# Tuning a minibinder against an SMI1/KNR4 family protein

The target is an SMI1/KNR4 family protein from Myxococcaceae, possibly a single domain of it.

Target sequence: MQLELRSAHVHGAGNERRPLAALCEDEPHVHGELTWTIGERRVPCMGLWGPDDVCLGEWWDELTGAVAALSDRQPYTLDSCEQGDPAFLFERTDASIHLSIVAGMGGGDPHPEWQNAEFAWDDLGAALRRFKHDLRQLLALKGPPTLPEEWEKRFSERV

Starting minibinder: MSKKLTDEERVDAMDRLKKVIRAYMKKNGLYGEEGDPDKGREILKDDPDKLALFSELIEYRNQ

Folding the sequences together gives this model.
Amino acid sequence: MQLELRSAHVHGAGNERRPLAALCEDEPHVHGELTWTIGERRVPCMGLWGPDDVCLGEWWDELTGAVAALSDRQPYTLDSCEQGDPAFLFERTDASIHLSIVAGMGGGDPHPEWQNAEFAWDDLGAALRRFKHDLRQLLALKGPPTLPEEWEKRFSERV
Amino acid sequence: MSKKLTDEERVDAMDRLKKVIRAYMKKNGLYGEEGDPDKGREILKDDPDKLALFSELIEYRNQ
């Protein structure tokens, strides 16, 4: 499986997209194109408003939580709780992870074509580290000299 | 009276359009990609008032 960061921007007031240099404490949310591929299939429903509108801070936090839970053999549900968005259920059996797109608390529907999609447990940790590395590099290159506190906290975490 | 949308009104309008697009997709057995602008334009093509609003909101988003 692959988790590829292709672009990022600041998600501003009124849904305005702003350059990464505009990232600040008052507008700390970063959205972008994060493409998750299992086999030859792209995982749908990750973005609030399409595949280039993924909330990158949320996916950073939630995938970190998923790896921690799955390391302890516990299932993990990634739910944005946004109105109309589904949730992502991660379940581990030995060396395999199964991903299902299930009903979200905000009313999103299960995805009938995305039930028990299987990938290797070892691939999840590696893909998450690559995503985190790529986002760090992108913010270092194009972001402001001083990052908002929430991004400093994320970047201080052990990879 | 101002004809311009406020930031709150833009968010509200996009959220309502998301519901319309989702309802259409569910009715027609389509899944995923609710906010893809090309898909949204296709789904709204027979509703010129909603299509115009959607296009305005996407242009604002990308400015």

All structures and effects described here were computed, with designs judged at their predicted interface rather than measured.

## Helix 1 and the binder's C-terminus

The first variant, R22L, was predicted to bind much more weakly than the starting design. Arg22, in the binder's first helix, had rested against the target's Gly84 and hydrogen-bonded to its backbone. Leucine's side chain cannot make that bond, which may have mattered in this design, but the variant had no reliable docking position to inspect.

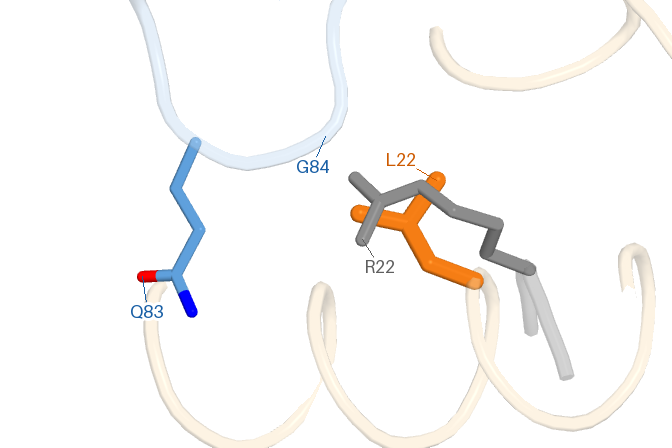
R22L beside the target's Gln83 and Gly84, with the old side chain in gray, the new one in orange and target residues in blue. In every panel, a dashed line is a polar contact in that particular model; some don't hold up in repeat predictions, and the text doesn't count them.

N62W sent computed binding sharply down. Asn62, at the end of the binder's third helix, had only grazed the target's Arg17, and the tryptophan variant could not be placed with confidence. A bulky aromatic ring may be a poor match for this charged edge of the site.

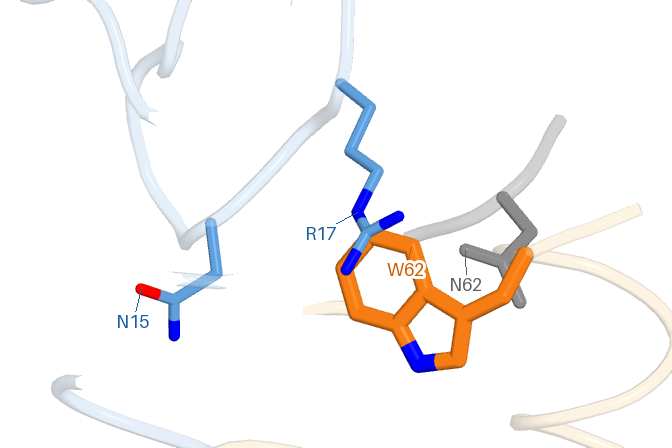
N62W with the target's Asn15 and Arg17.

## Around the target's Trp49 and its neighboring loops

G35P was predicted to be beneficial, and it became the current lead. Gly35, in the binder's loop after helix 1, had hardly reached the target's Trp49 and Gly50, whereas proline packed against Trp49. Proline offers a nonpolar ring and restricts the backbone, so it plausibly both covered the tryptophan and steadied the loop.

Contacts shifted elsewhere too. The binder's Arg10 met the target's Gly14, Arg22 formed a salt bridge with the target's Asp85, and Tyr31 traded the target's His111 for Asp109. The binder's Glu33 lost its salt bridge to Arg42, and its Arg61 lost a hydrogen bond to the Trp49 backbone.

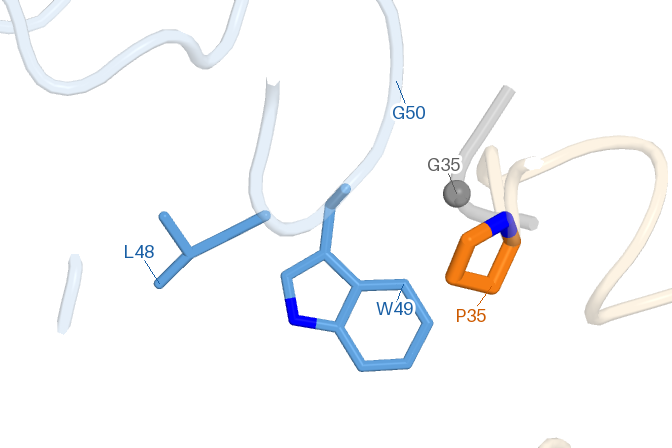
G35P with the target's Leu48, Trp49 and Gly50.

Adding K26W and N62I together gave a far poorer predicted binder than the current lead. The binder's Lys26 and Asn62 had been in marginal contact with the target's Asp109 and Arg17, respectively. Both mutations put hydrophobic groups near charges, but no dependable complex emerged, and their effects could not be separated.

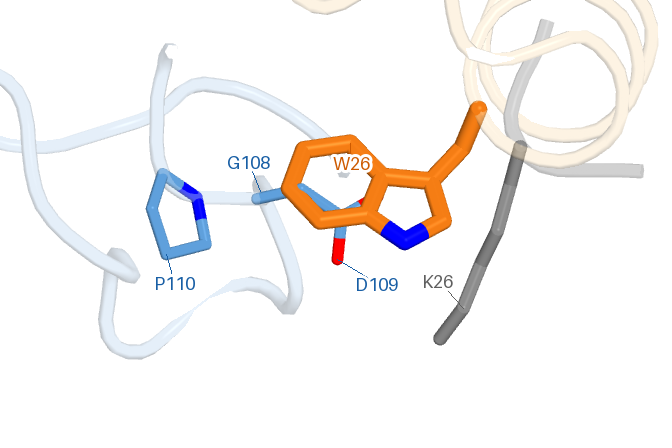
K26W, laid onto the earlier design's pose, with the target's Gly108, Asp109 and Pro110.

The helix 1 pair L17K and K19I was predicted to be very harmful. The binder's Leu17 had just brushed the target's Trp49, while Lys19 had lain against the target's Gln83. The variant's placement was uncertain. Charging a leucine position might disturb the binder's own core, though losing Lys19 could also have been responsible.

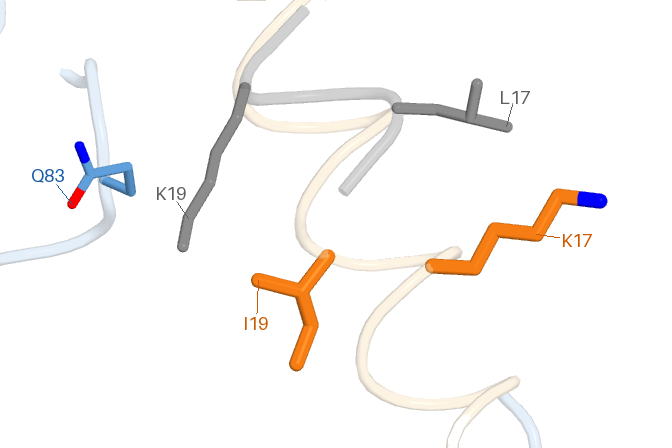
K19I and L17K, laid onto the earlier design's pose, with the target's Gln83.

## The target's Gln83 and Gly84

R22L, now made alongside Pro35, was predicted to bind more tightly and was carried forward as the current lead. Arg22 gave up its hydrogen bond to the target's Gly84 and its salt bridge with Asp85. Leucine packed against both Gln83 and Gly84, and the binder's Asp15 gained a backbone hydrogen bond to Gln83.

This same mutation had fared very badly in the starting design, and the only difference was G35P. Perhaps the extra grip on Trp49 let the binder exchange polar contacts for close packing. A mutation's predicted value can depend on what is already in place.

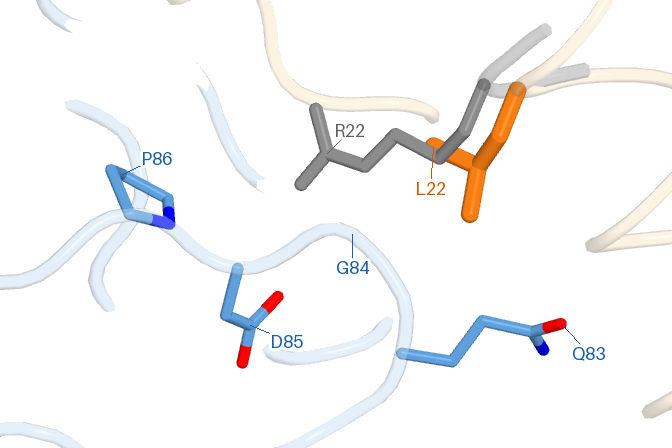
R22L with the target's Gln83, Gly84, Asp85 and Pro86.

With D15V, computed binding fell steeply. The binder's Asp15 had made that backbone hydrogen bond to the target's Gln83, but valine kept no consistent contact. Farther away, the binder's Arg61 gained packing against the target's Asn15, while Gln63 let go of the target's Glu16. Valine is less comfortable in a helix, so a shift in helix 1 may have spread across the interface.

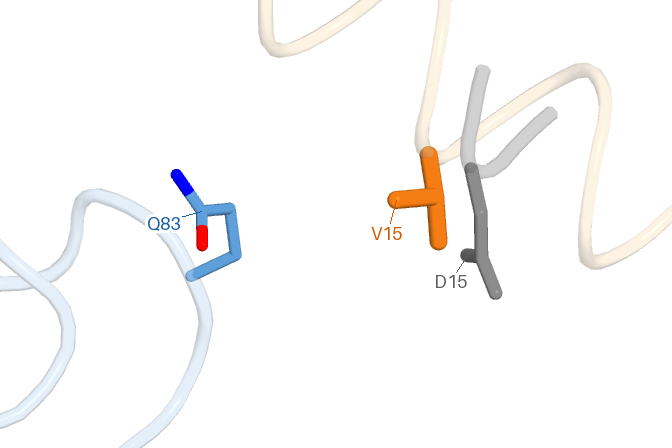
D15V with the target's Gln83.

## The binder's loop and the target's Asn15–Arg17 strand

G32L was predicted to be strongly deleterious. Gly32, in the binder's loop, had lightly touched the target's Cys45 and His111, and the leucine variant yielded no trustworthy arrangement. Glycine fits tight spaces and allows unusual backbone angles, either of which this loop may need.

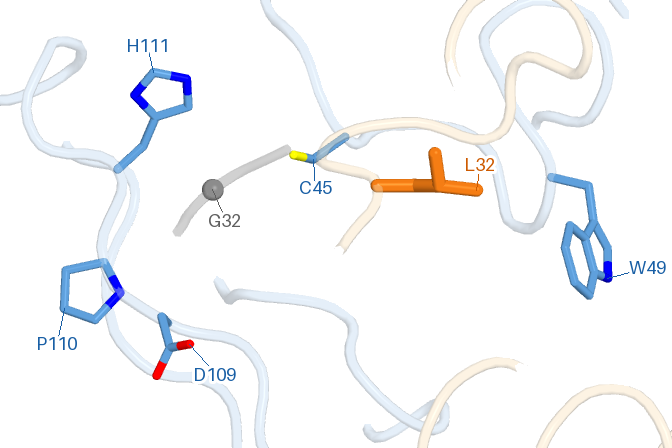
G32L, laid onto the earlier design's pose, with the target's Cys45, Trp49, Asp109, Pro110 and His111.

R61M made a much poorer predicted binder. Arg61, in the binder's third helix, had packed against the target's Arg17 and shared a backbone-to-backbone hydrogen bond with it. Methionine removed a close pairing of positive charges, yet left the docking unresolved. Arginine's flat guanidinium group may contribute more here than the repulsion costs.

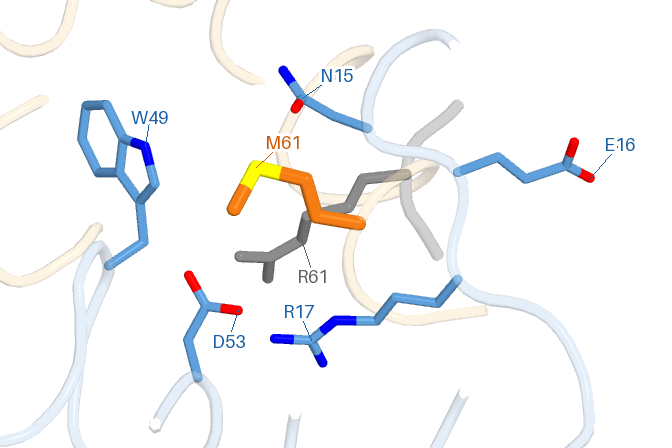
R61M, laid onto the earlier design's pose, with the target's Asn15, Glu16, Arg17, Trp49 and Asp53.

Q63Y was predicted to bind far more weakly. The binder's terminal Gln63 had both packed against and hydrogen-bonded to the target's Glu16. Tyrosine only skimmed Glu16 and Arg17, and the binder's Arg10 lost contact with the target's Gly14. A flexible amide seems to reach this glutamate more easily than a rigid ring does.

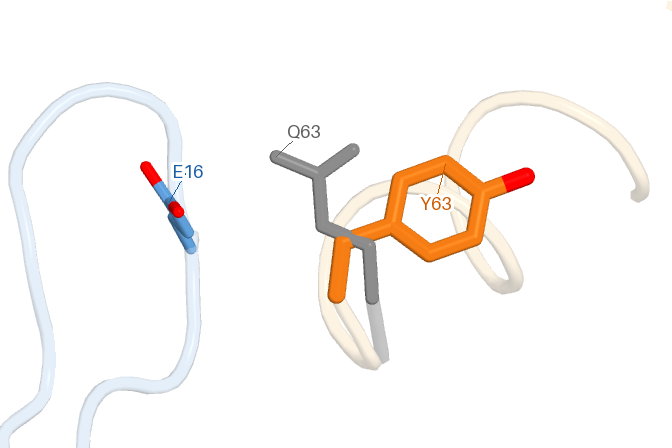
Q63Y with the target's Glu16.

Computed binding went up with D36T and N62D, and this variant became the current lead. In the binder's loop, Thr36 stayed at the fringe of the target's Trp49 and Gly50, as aspartate had, and also grazed Pro51. At position 62, asparagine's faint contact with the target's Arg17 became an aspartate salt bridge. Adding a complementary charge without adding bulk is an appealing explanation, but neither mutation was tried alone, so the credit cannot be assigned.

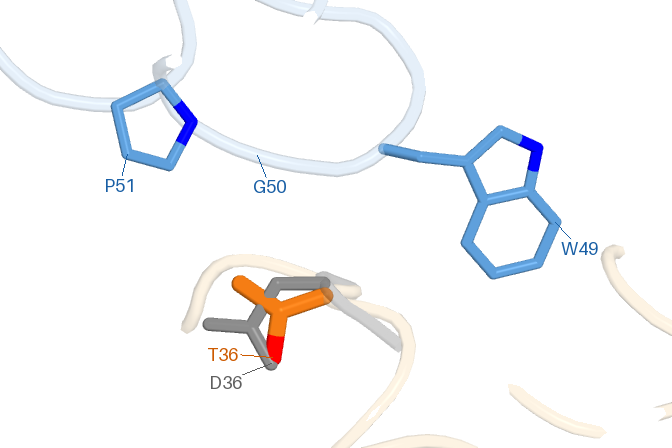
D36T with the target's Trp49, Gly50 and Pro51.

## The contact face of helix 1

K19N with L22F was predicted to bind more weakly than the current lead. At binder position 19, lysine and asparagine alike made little contact with the target's Gln83. Leu22 had packed against Gln83 and Gly84, but phenylalanine kept only Gly84. The ring may fit this loop less closely, although K19N could have contributed to the decline.

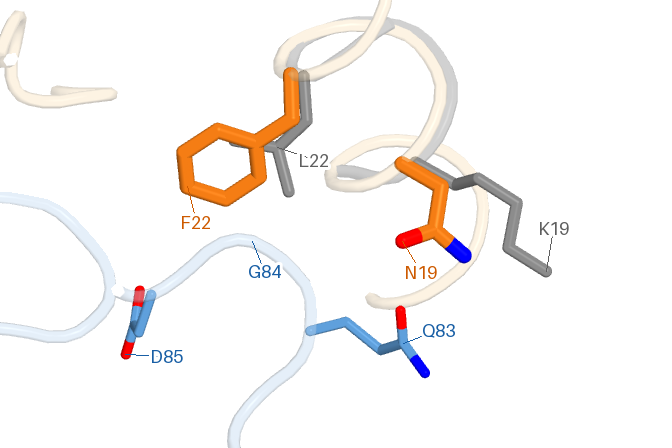
L22F and K19N with the target's Gln83, Gly84 and Asp85.

For K18Q, the prediction was a large drop in binding. The binder's Lys18 had lain along the target's Trp49 and hydrogen-bonded to the backbone of Leu48. Glutamine still touched Trp49 but bonded to the target's Gln83 instead. New packing by the binder's Lys19 on Gln83 and Glu34 on the target's Gly50 did not compensate. Lysine's reach and charged tip appear particularly suited to the Leu48 backbone.

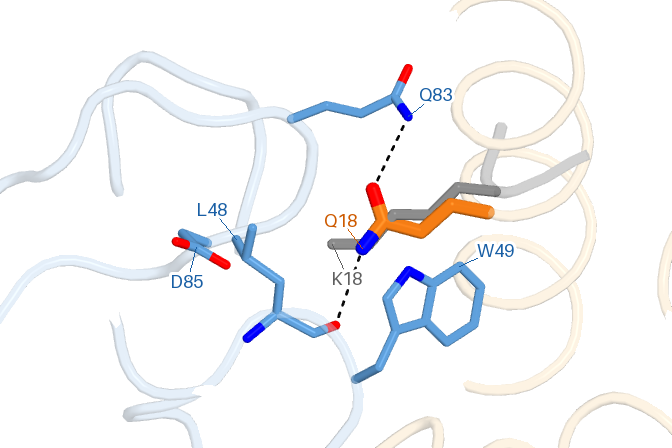
K18Q with the target's Leu48, Trp49, Gln83 and Asp85.

Combining D7Y and E34P was predicted to be highly deleterious. Asp7, early in the binder's first helix, had rested on the target's Ala13 and Gly14. The binder's loop residue Glu34 had formed a salt bridge with the target's Arg42, packed against Pro44 and Cys45, and hydrogen-bonded to the Cys45 backbone. Proline cannot replace glutamate's polar interactions, but with two mutations and no credible bound structure, the cause remained open.

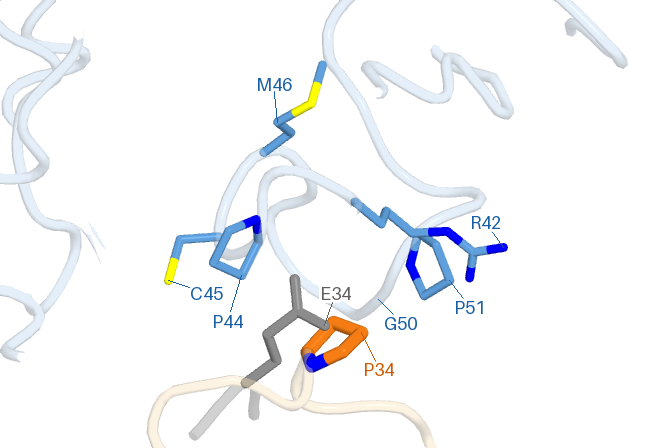
E34P with the target's Arg42, Pro44, Cys45, Met46, Gly50 and Pro51.

M14D lowered computed binding drastically. Met14, in the binder's first helix, had packed against the target's Trp49, and the aspartate variant found no convincing place to sit. Replacing a long nonpolar side chain with a short charged one probably removed packing and made the spot costly to bury.

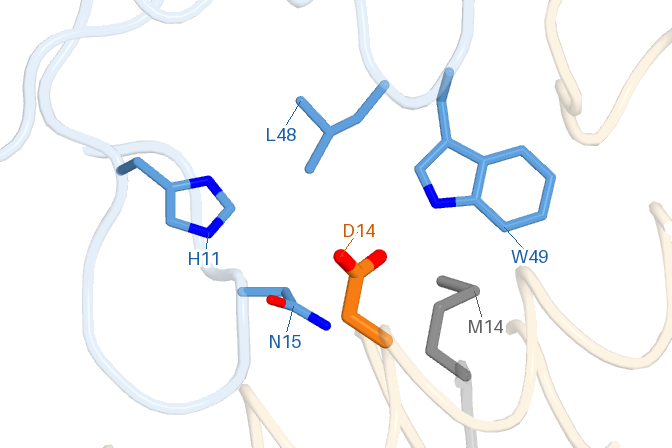
M14D, laid onto the earlier design's pose, with the target's His11, Asn15, Leu48 and Trp49.

## Opposite the target's Arg17

The variant carrying L22N and R61K was a far poorer predicted binder. The binder's Leu22 had covered the target's Gln83 and Gly84, while Arg61 had packed against the target's Asn15 and Arg17 and shared a backbone hydrogen bond with Arg17. Asparagine is more polar than leucine, and lysine keeps arginine's charge without its flat head. Either could have hurt, and the modelled complex was too uncertain to tell.

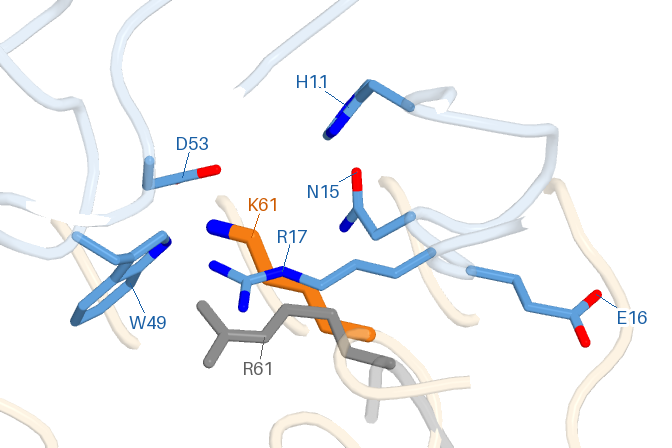
R61K, laid onto the earlier design's pose, with the target's His11, Asn15, Glu16, Arg17, Trp49 and Asp53.

R61Y was predicted to do substantial harm. It removed the same arginine from beside the target's Asn15 and Arg17, and no well-defined complex resulted. Tyrosine can make backbone hydrogen bonds too, so that bond alone does not explain the outcome. Together with the methionine variant, this suggested that arginine's particular shape and polarity matter at binder position 61.

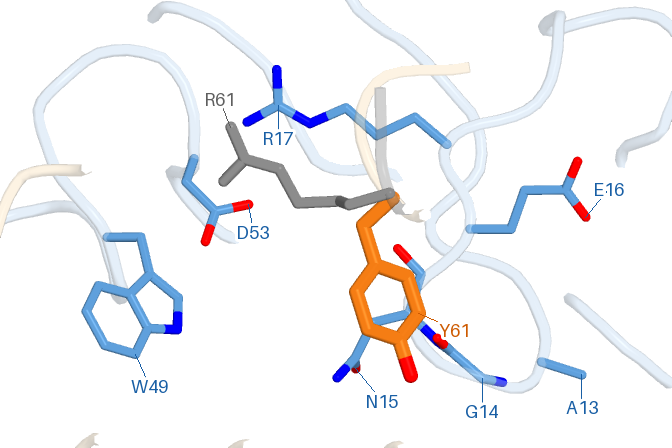
R61Y, laid onto the earlier design's pose, with the target's Ala13, Gly14, Asn15, Glu16, Arg17, Trp49 and Asp53.

## What this target wants from a binder

The best design carried R22L, G35P, D36T and N62D. It had a confidently modelled interface and was predicted to bind much more tightly than the starting design.

Final sequence: MSKKLTDEERVDAMDRLKKVILAYMKKNGLYGEEPTPDKGREILKDDPDKLALFSELIEYRDQ

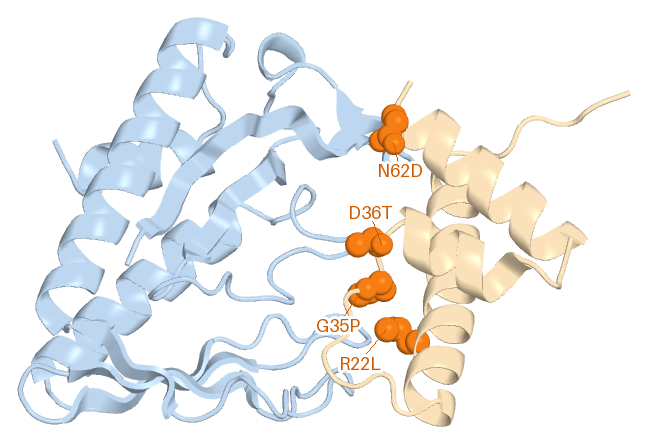
The whole final complex, with the target in pale blue, the binder in pale orange and side chains that differ from the start as orange spheres.

The predictions favor nonpolar packing around the target's Trp49, supplied by the binder's Met14, Ile21, Pro35, Pro37 and Phe54. Lys18 joins them while reaching the target's Leu48 backbone. Against the target's Gln83 and Gly84, they favor leucine at binder position 22, but only with Pro35 in place.

Polar contacts surround this center. Along the target's Asn15–Arg17 strand, the predictions favor the binder's Arg61 and Gln63, plus Asp62 opposite Arg17, with the caveat that it arrived together with Thr36. They also support keeping Asp15 and Gly32, which made backbone hydrogen bonds to the target's Gln83 and His111. The binder's Glu34 and Lys26 formed salt bridges with the target's Arg42 and Asp109, though neither was tested alone.

The predictions argue against a negative charge at binder position 14, a shorter neutral side chain at 18, bulk at 32, and aromatic rings at 61 through 63. They also caution against replacing Arg61 simply because it sits near another positive charge.